# Shaping a nanobody against a Campylobacter leucine-rich repeat protein

The target, from a Campylobacter BspA family leucine-rich repeat surface protein: MYSMFQGCHDFNQPLGDWDVRKVETMAGMFWGCESFNQNISKWNVGRVENMNSMFSRCYDFNQPLGDWDVRKVENMNSMFSSCKSFNQSLAKWDVKSVKSMRFMFHKCYVFNQDISKWDVRKDQYTENTFLDCPIDNSNKPKALQELSI

The starting nanobody: QVQLQESGGGLEQAGDSLRLSCAASGLTLDFRLTGWFRQAPGKEREFVAYIRVSSGTTYYTNSVKGRFTISRDNAKNTVYLQMNSLKPEDTAVYYCAREKASDYPNDPYDVVYWGQGTQVTVSS

Structure prediction before any mutation:
Amino acid sequence: MYSMFQGCHDFNQPLGDWDVRKVETMAGMFWGCESFNQNISKWNVGRVENMNSMFSRCYDFNQPLGDWDVRKVENMNSMFSSCKSFNQSLAKWDVKSVKSMRFMFHKCYVFNQDISKWDVRKDQYTENTFLDCPIDNSNKPKALQELSI
Amino acid sequence: QVQLQESGGGLEQAGDSLRLSCAASGLTLDFRLTGWFRQAPGKEREFVAYIRVSSGTTYYTNSVKGRFTISRDNAKNTVYLQMNSLKPEDTAVYYCAREKASDYPNDPYDVVYWGQGTQVTVSS
């Protein structure tokens, strides 16, 4: 499902009942779908390895994803970049297989959910994960929290 | 090339209202969002409000919701920020912004065009 709806600015059709159990990549799937806000919380994403830019520039997107099994996902770069409305809990996500989450929440202007329990390691690429994101420091993964002096 | 000219800044008292305008001139650009950022002394520039060109959908930072209203006049190529119930914390240089989305899915850097800024000062 690589880039399936990429650049479809007005796309907002129901697809919550799609069978995605065999999908291994969703990279760029909804990139630039500015109006997309359909409930896909029931998707079985358990085989997906790549979610790079999946919701990048989905300005209206704010649907629950907390029950997604993301344990096989290796790339979350820019996954929610410019999601101007997104503020859903991701606390249950197991991100230990993720190799890179660069810019994951870049320009998420309202995102402030508690992901402090995410196990983020030094060997993961995490540059600018929260650039221009108002997330409270205490809600960031502990490895990514800014130290006070 | 786009030139953005802000106007309407000034000195107000807490509780007052102020309306900012931003007129755009120059080349036509394919942009998705237009709006306002602000920068208080010693702080990073922060998002205030955007309006989506295609639908008119509006987005606000939490601290201004219910007090500020963004609007757009397509015929004048102008965006407005109506700022009601001003607080001293709203004191900043306000920048007009236009955001052109990148055509590349892996590029996190949307191009943002900035005005020169207009000072808003709110005294208690």

The site is a patch of target loops, mixing acidic Glu34 and Asp60, basic Arg57, Lys84 and Lys107, and aromatic Trp31, Tyr59, Phe103 and Tyr109. Numbering runs sequentially along each chain, without an antibody scheme. All structures and binding effects here are computed, and none is measured.

## CDR2 and its flanking loops

Does changing arginine 52 to histidine and alanine 101 to proline give a stronger binder? Yes, it is predicted to be stronger, and becomes the running best. In CDR2, His52 gives up arginine's salt bridge to target Asp60 but hydrogen bonds to it and to target Glu34. The binder's Ser55 and Thr57 also reach that aspartate. Pro101 rests against target Arg57, as alanine did, and may stiffen CDR3. Either edit could be responsible.

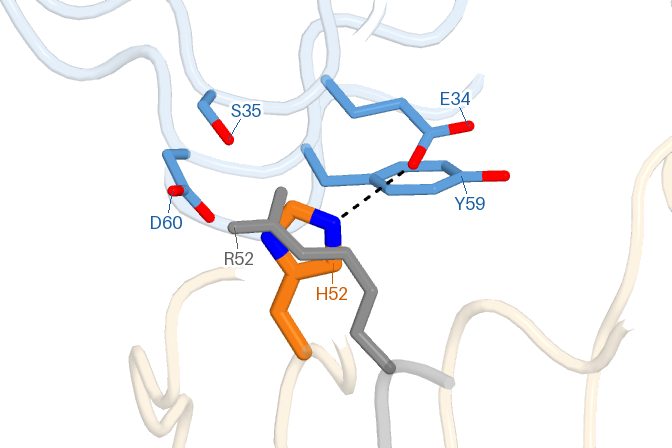
Arginine 52 to histidine beside target Glu34, Ser35, Tyr59 and Asp60, with the old side chain gray, the new one orange and target residues blue. Only one of the repeated predictions is pictured each time, with dashes for its possible hydrogen bonds; a bond that most other predictions lack is treated as absent in the text.

Are arginine 32 to asparagine and tyrosine 59 to aspartate tolerated? No, predicted affinity falls. In CDR1, Asn32 loses arginine's salt bridge to target Glu34 and hydrogen bond to target His9. In CDR2, Asp59 touches only target Val110, abandoning the ring's packing around target Lys84, and may be repelled by target Asp60.

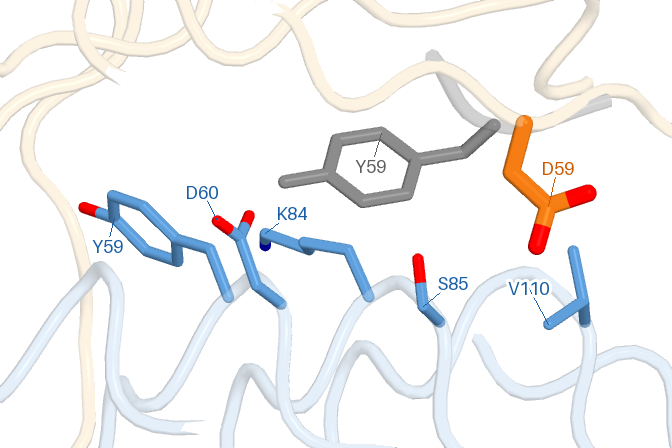
Tyrosine 59 to aspartate, with target Tyr59, Asp60, Lys84, Ser85 and Val110.

Do serine 55 to alanine and proline 101 to isoleucine help binding, or are they a liability? They are a large predicted liability, leaving no reliable model of the complex. Alanine lacks the hydroxyl that bonded to target Asp60, and isoleucine may be awkwardly bulky against target Arg57.

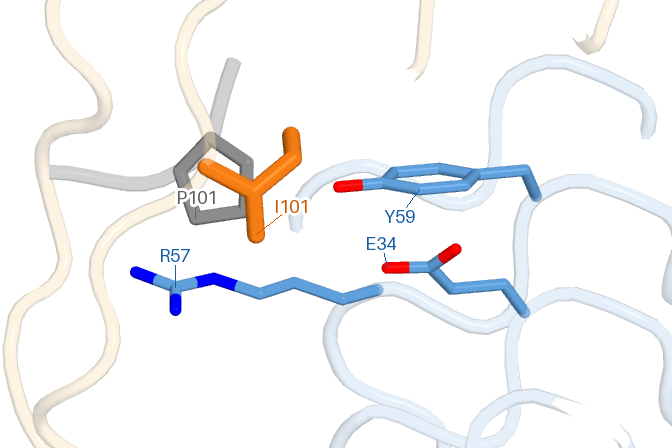
Proline 101 to isoleucine, with target Glu34, Arg57 and Tyr59.

Is a variant with tyrosine 50 to proline and valine 112 to arginine stronger than the running best? No, it is predicted to be far weaker, with no dependable placement. Proline removes the ring that lay against target Tyr109 and may distort the strand entering CDR2. Arg112 puts positive charge where valine only grazed target Lys107.

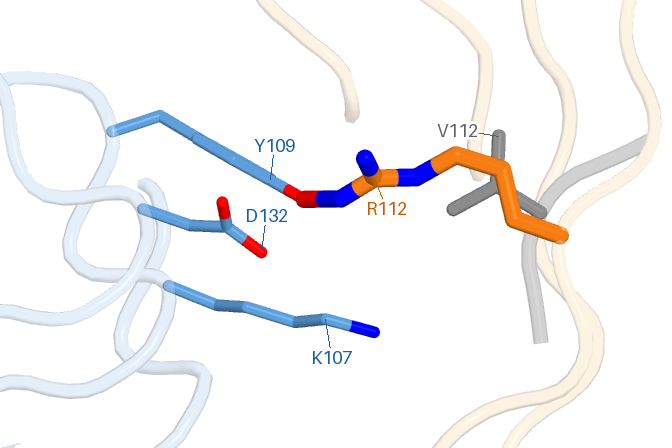
Valine 112 to arginine, with target Lys107, Tyr109 and Asp132.

Can the binder take threonine 57 to histidine and tyrosine 59 to phenylalanine without losing affinity? Yes, and predicted affinity even improves, so both carry forward. His57 packs against target Asp60, and Phe59 against target Lys84, whose long hydrocarbon stem suits a nonpolar neighbor. Both positions give up hydrogen bonds to that aspartate, so those bonds appear dispensable.

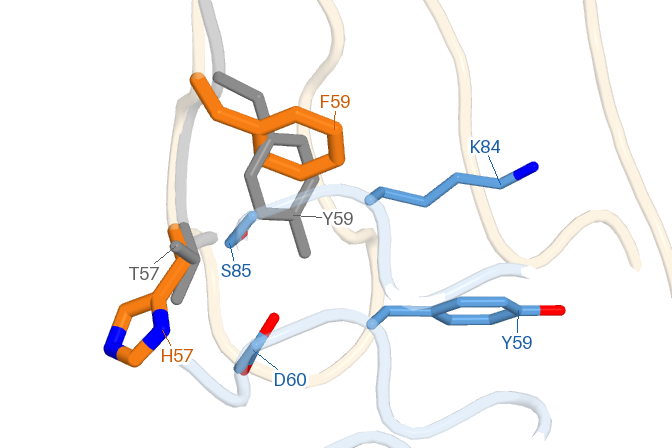
Tyrosine 59 to phenylalanine and threonine 57 to histidine, with target Tyr59, Asp60, Lys84 and Ser85.

Do phenylalanine 59 to tyrosine and serine 102 to aspartate improve binding? No, the model makes them a major liability. Tyr59 regains its hydrogen bond to target Asp60, and the backbone of Asp102 bonds to target Arg57, which serine scarcely reached. These added contacts do not explain the loss.

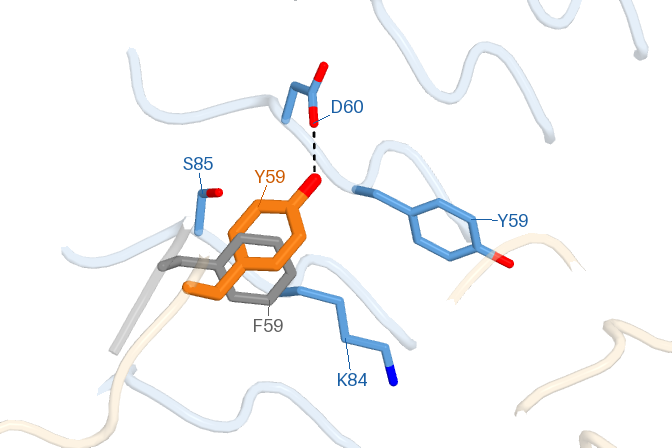
Phenylalanine 59 to tyrosine, with target Tyr59, Asp60, Lys84 and Ser85.

## CDR3 and the surface around target Arg57

Does the variant with aspartate 107 to asparagine and proline 108 to phenylalanine bind more strongly? No, predicted binding is about equal, and the running best stays. Phe108 settles against target Trp31, which proline only brushed, while Asn107 loses a backbone hydrogen bond to target Arg57. The binder's Arg32 also approaches that like-charged arginine, so gains and costs may cancel.

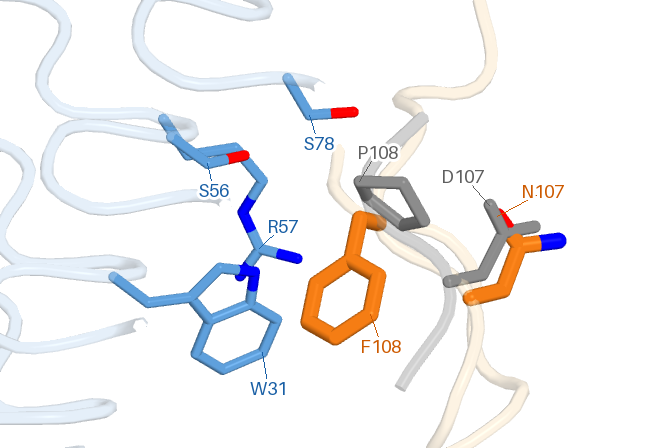
Proline 108 to phenylalanine and aspartate 107 to asparagine, with target Trp31, Ser56, Arg57 and Ser78.

Are tyrosine 109 to methionine and aspartate 110 to valine tolerated? No, computed affinity drops. The binder's Tyr109 lay against target Phe103 and His106, whereas flexible methionine finds no lasting partner. Val110 touches target Lys107 but loses aspartate's backbone hydrogen bond to it, along with the salt bridge to target Arg57 and hydrogen bond to target Tyr59.

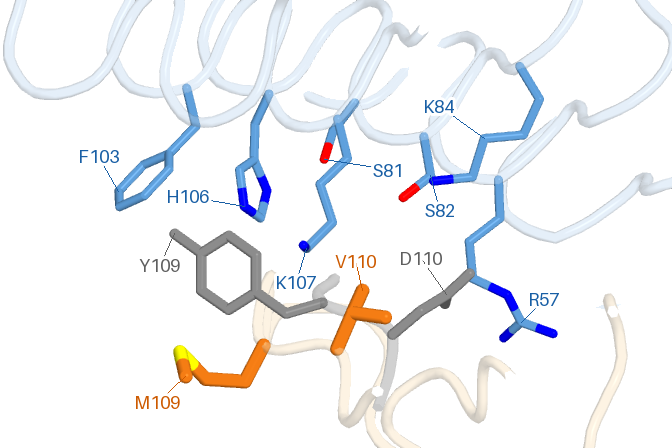
Aspartate 110 to valine and tyrosine 109 to methionine, with target Arg57, Ser81, Ser82, Lys84, Phe103, His106 and Lys107.

Are serine 55 to asparagine and phenylalanine 59 to tyrosine, both in CDR2, a help or a liability? Neither: they are predicted to be neutral, and are not kept. Asn55 hydrogen bonds to target Ser35 instead of Asp60, while Tyr59 bonds to that aspartate. Since tyrosine is tolerated here, Asp102 looks the likelier cause of the earlier large loss.

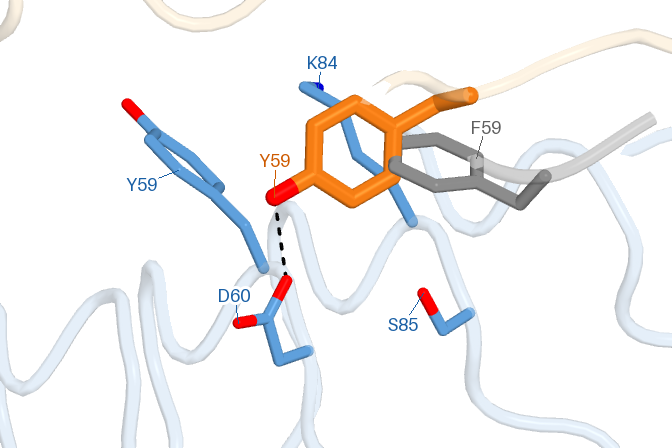
Phenylalanine 59 to tyrosine, drawn against target Tyr59, Asp60, Lys84 and Ser85.

Do proline 101 to serine and tyrosine 109 to aspartate make a stronger binder? No, a weaker one is predicted. Ser101 trades packing against target Arg57 for a hydrogen bond to target Tyr59. Asp109 leaves target Phe103 and His106, and the neighboring Asp110 loses hydrogen bonds too. As with methionine, the missing ring is a plausible cost.

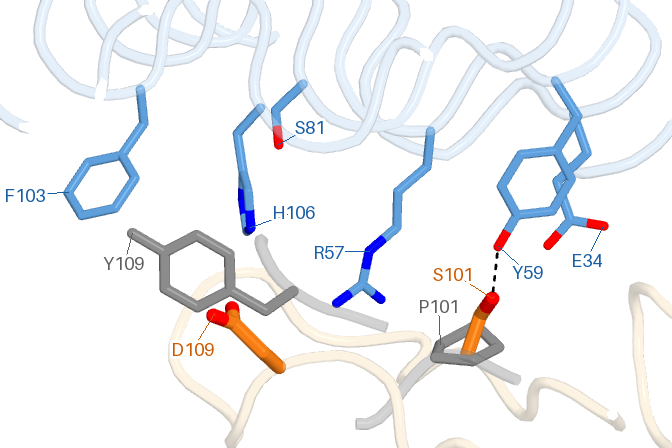
Proline 101 to serine and tyrosine 109 to aspartate, with target Glu34, Arg57, Tyr59, Ser81, Phe103 and His106.

Does affinity survive glutamate 99 to leucine with aspartate 107 to asparagine? No, it is predicted to fall steeply, and the binder cannot be placed with confidence. Glu99 formed a salt bridge with target Lys84 and a hydrogen bond with target Tyr109, and leucine can make neither. Asn107 appeared earlier in a neutral variant, so suspicion falls on the leucine.

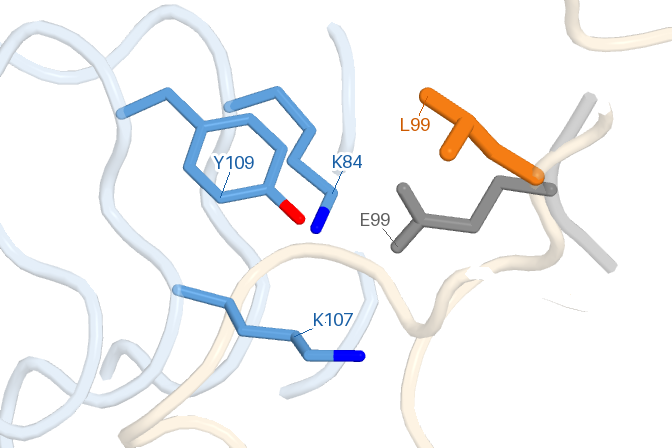
Glutamate 99 to leucine, laid onto the earlier design's pose, with target Lys84, Lys107 and Tyr109.

Do serine 55 to threonine and proline 101 to threonine improve binding or harm it? They are predicted to harm it badly. Thr101 still lies against target Arg57, but Thr55 and the unchanged His52 both lose hydrogen bonds to target Asp60. Branching near the backbone may disturb the fit of either loop.

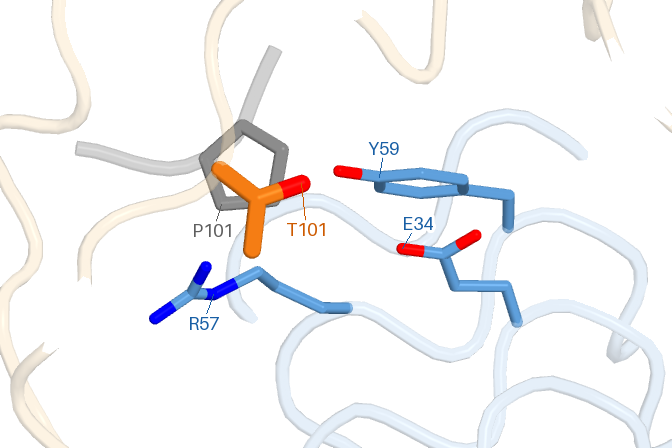
Proline 101 to threonine, with target Glu34, Arg57 and Tyr59.

Is a variant with aspartate 107 to asparagine and proline 108 to glutamate stronger than the running best? No, it is modelled as equivalent, and is not carried forward. Asn107 now hydrogen bonds to target Ser56, Arg57, Ser81 and Ser82. Glu108 packs against target Phe103, while the binder's Tyr109 leaves that residue and target His106. This part of CDR3 seems able to exchange one set of contacts for another.

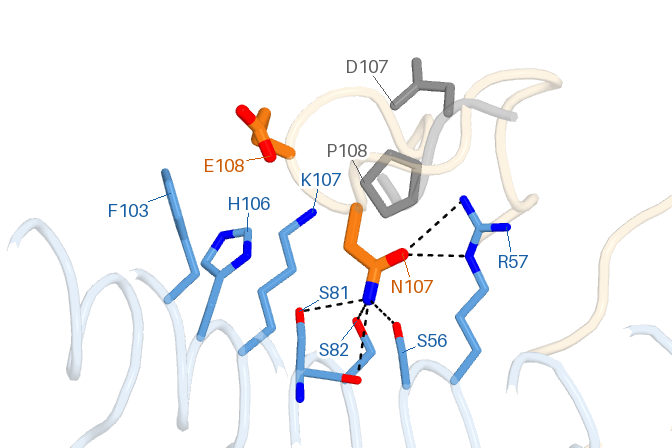
Aspartate 107 to asparagine and proline 108 to glutamate, with the old binder laid onto the new pose beside target Ser56, Arg57, Ser81, Ser82, Phe103, His106 and Lys107.

## The loops around target Tyr59 and Lys84

Are arginine 32 to asparagine and leucine 33 to tryptophan tolerated in CDR1? No, the predicted loss is large, and no convincing complex emerges. Asparagine again removes the charge that paired with target Glu34. Leu33 fitted against target Tyr59 and Lys84, where tryptophan may be too big.

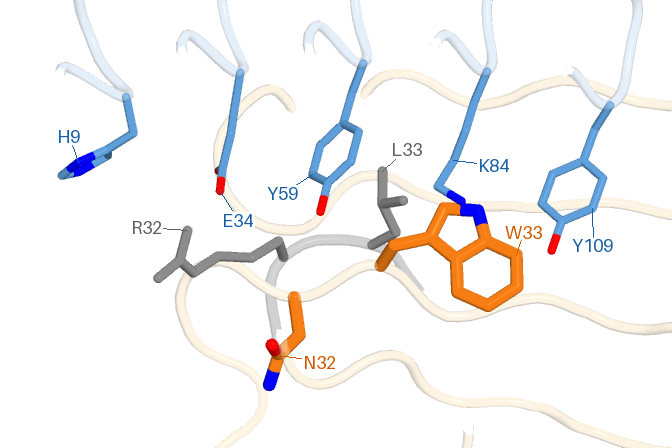
Arginine 32 to asparagine and leucine 33 to tryptophan, with target His9, Glu34, Tyr59, Lys84 and Tyr109.

Do phenylalanine 59 to isoleucine and aspartate 110 to threonine improve binding, or are they a liability? They improve predicted binding, giving a new running best. Ile59 keeps the packing against target Lys84 without a ring. Thr110 exchanges the salt bridge to target Arg57 for packing, retains the backbone hydrogen bond to target Lys107, and bonds to it through the side chain too. That hydroxyl, absent from the similarly shaped valine, may matter, though neither edit is tested alone.

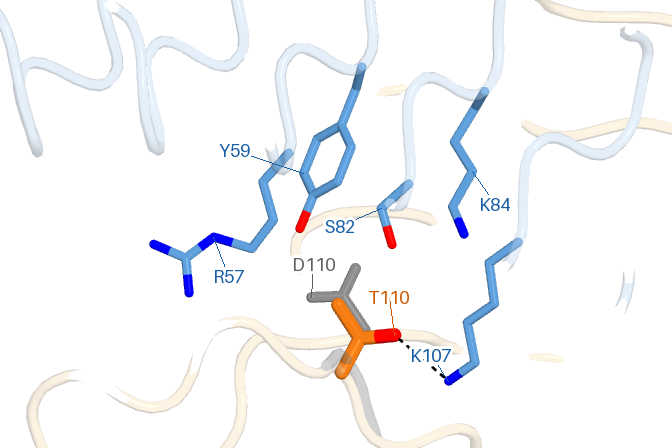
Aspartate 110 to threonine, with target Arg57, Tyr59, Ser82, Lys84 and Lys107.

Do isoleucine 59 to leucine and glutamate 99 to aspartate yield a stronger binder? No, the prediction is far weaker. Leu59 extends its packing from target Lys84 to Ser85 and Val110. Asp99 keeps the salt bridge to that lysine but loses the hydrogen bond to target Tyr109, and Thr110 loses its backbone bond to target Lys107. The shorter acid may shift CDR3, though the contacts only partly explain so large a drop.

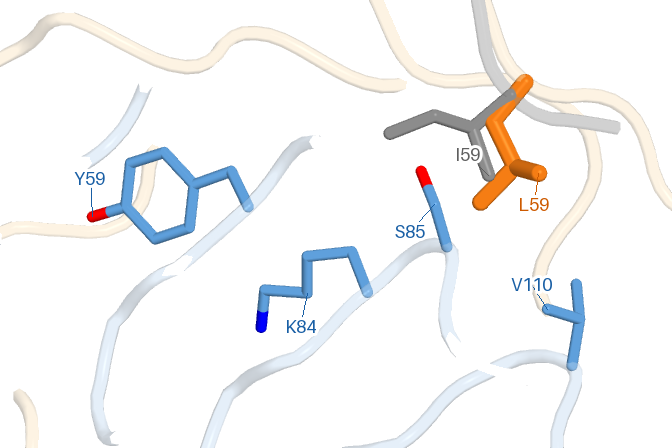
Isoleucine 59 to leucine, with target Tyr59, Lys84, Ser85 and Val110.

Can the design absorb tyrosine 50 to valine and proline 101 to methionine? No, predicted affinity falls sharply and the binding arrangement becomes uncertain. Valine is probably too short to replace the ring against target Tyr109, while methionine swaps a compact, rigid contact with target Arg57 for a long, flexible chain.

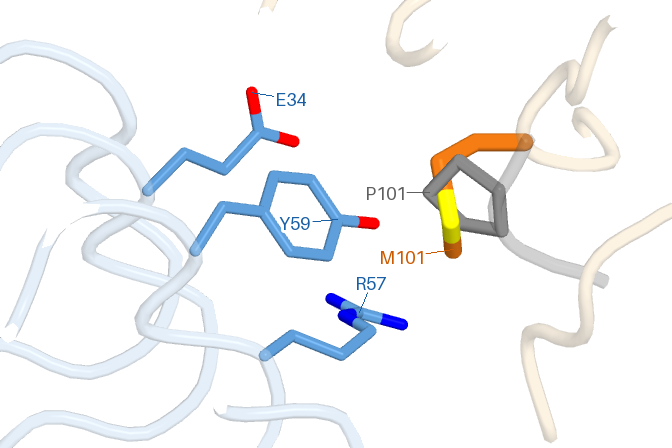
Proline 101 to methionine, laid onto the earlier design's pose, with target Glu34, Arg57 and Tyr59.

## The whole interface

The best design overall carries His52, His57, Ile59, Pro101 and Thr110. It is predicted to bind far better than the start, with a confidently modelled interface.

Its sequence: QVQLQESGGGLEQAGDSLRLSCAASGLTLDFRLTGWFRQAPGKEREFVAYIHVSSGHTIYTNSVKGRFTISRDNAKNTVYLQMNSLKPEDTAVYYCAREKPSDYPNDPYTVVYWGQGTQVTVSS

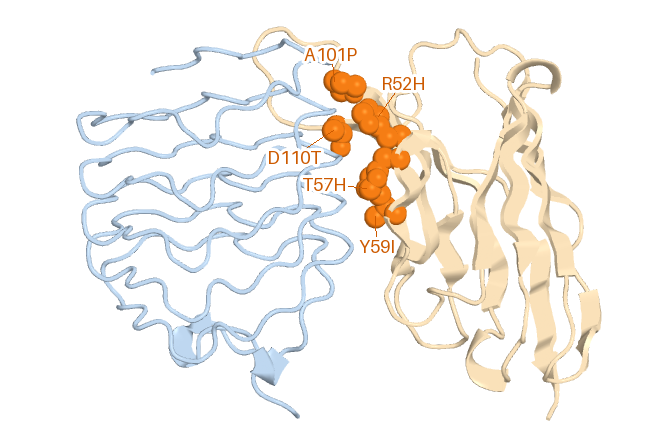
The final complex, with the target pale blue, the binder pale orange and side chains that differ from the start as orange spheres.

The predictions favor two charged anchors: the binder's Arg32 facing target Glu34, and a full-length glutamate at 99 facing target Lys84. That lysine also takes nonpolar packing from Leu33 and from isoleucine or phenylalanine at 59. Around target Asp60, they favor histidines at 52 and 57 and a small hydrogen-bonding residue at 55.

Aromatic rings carry the rest, with Phe37, Phe47 and Tyr50 against target Tyr109, and the binder's Tyr109 against target Phe103 and His106. Beside target Arg57, the models prefer proline at 101 and threonine at 110, while positions 107 and 108 are more forgiving.

Because edits come in pairs, the cautions are inferences. The predictions argue against removing either charged anchor, shortening Glu99, stripping the rings from 50 or 109, replacing Pro101, enlarging Leu33, or placing aspartate at 59 or 102.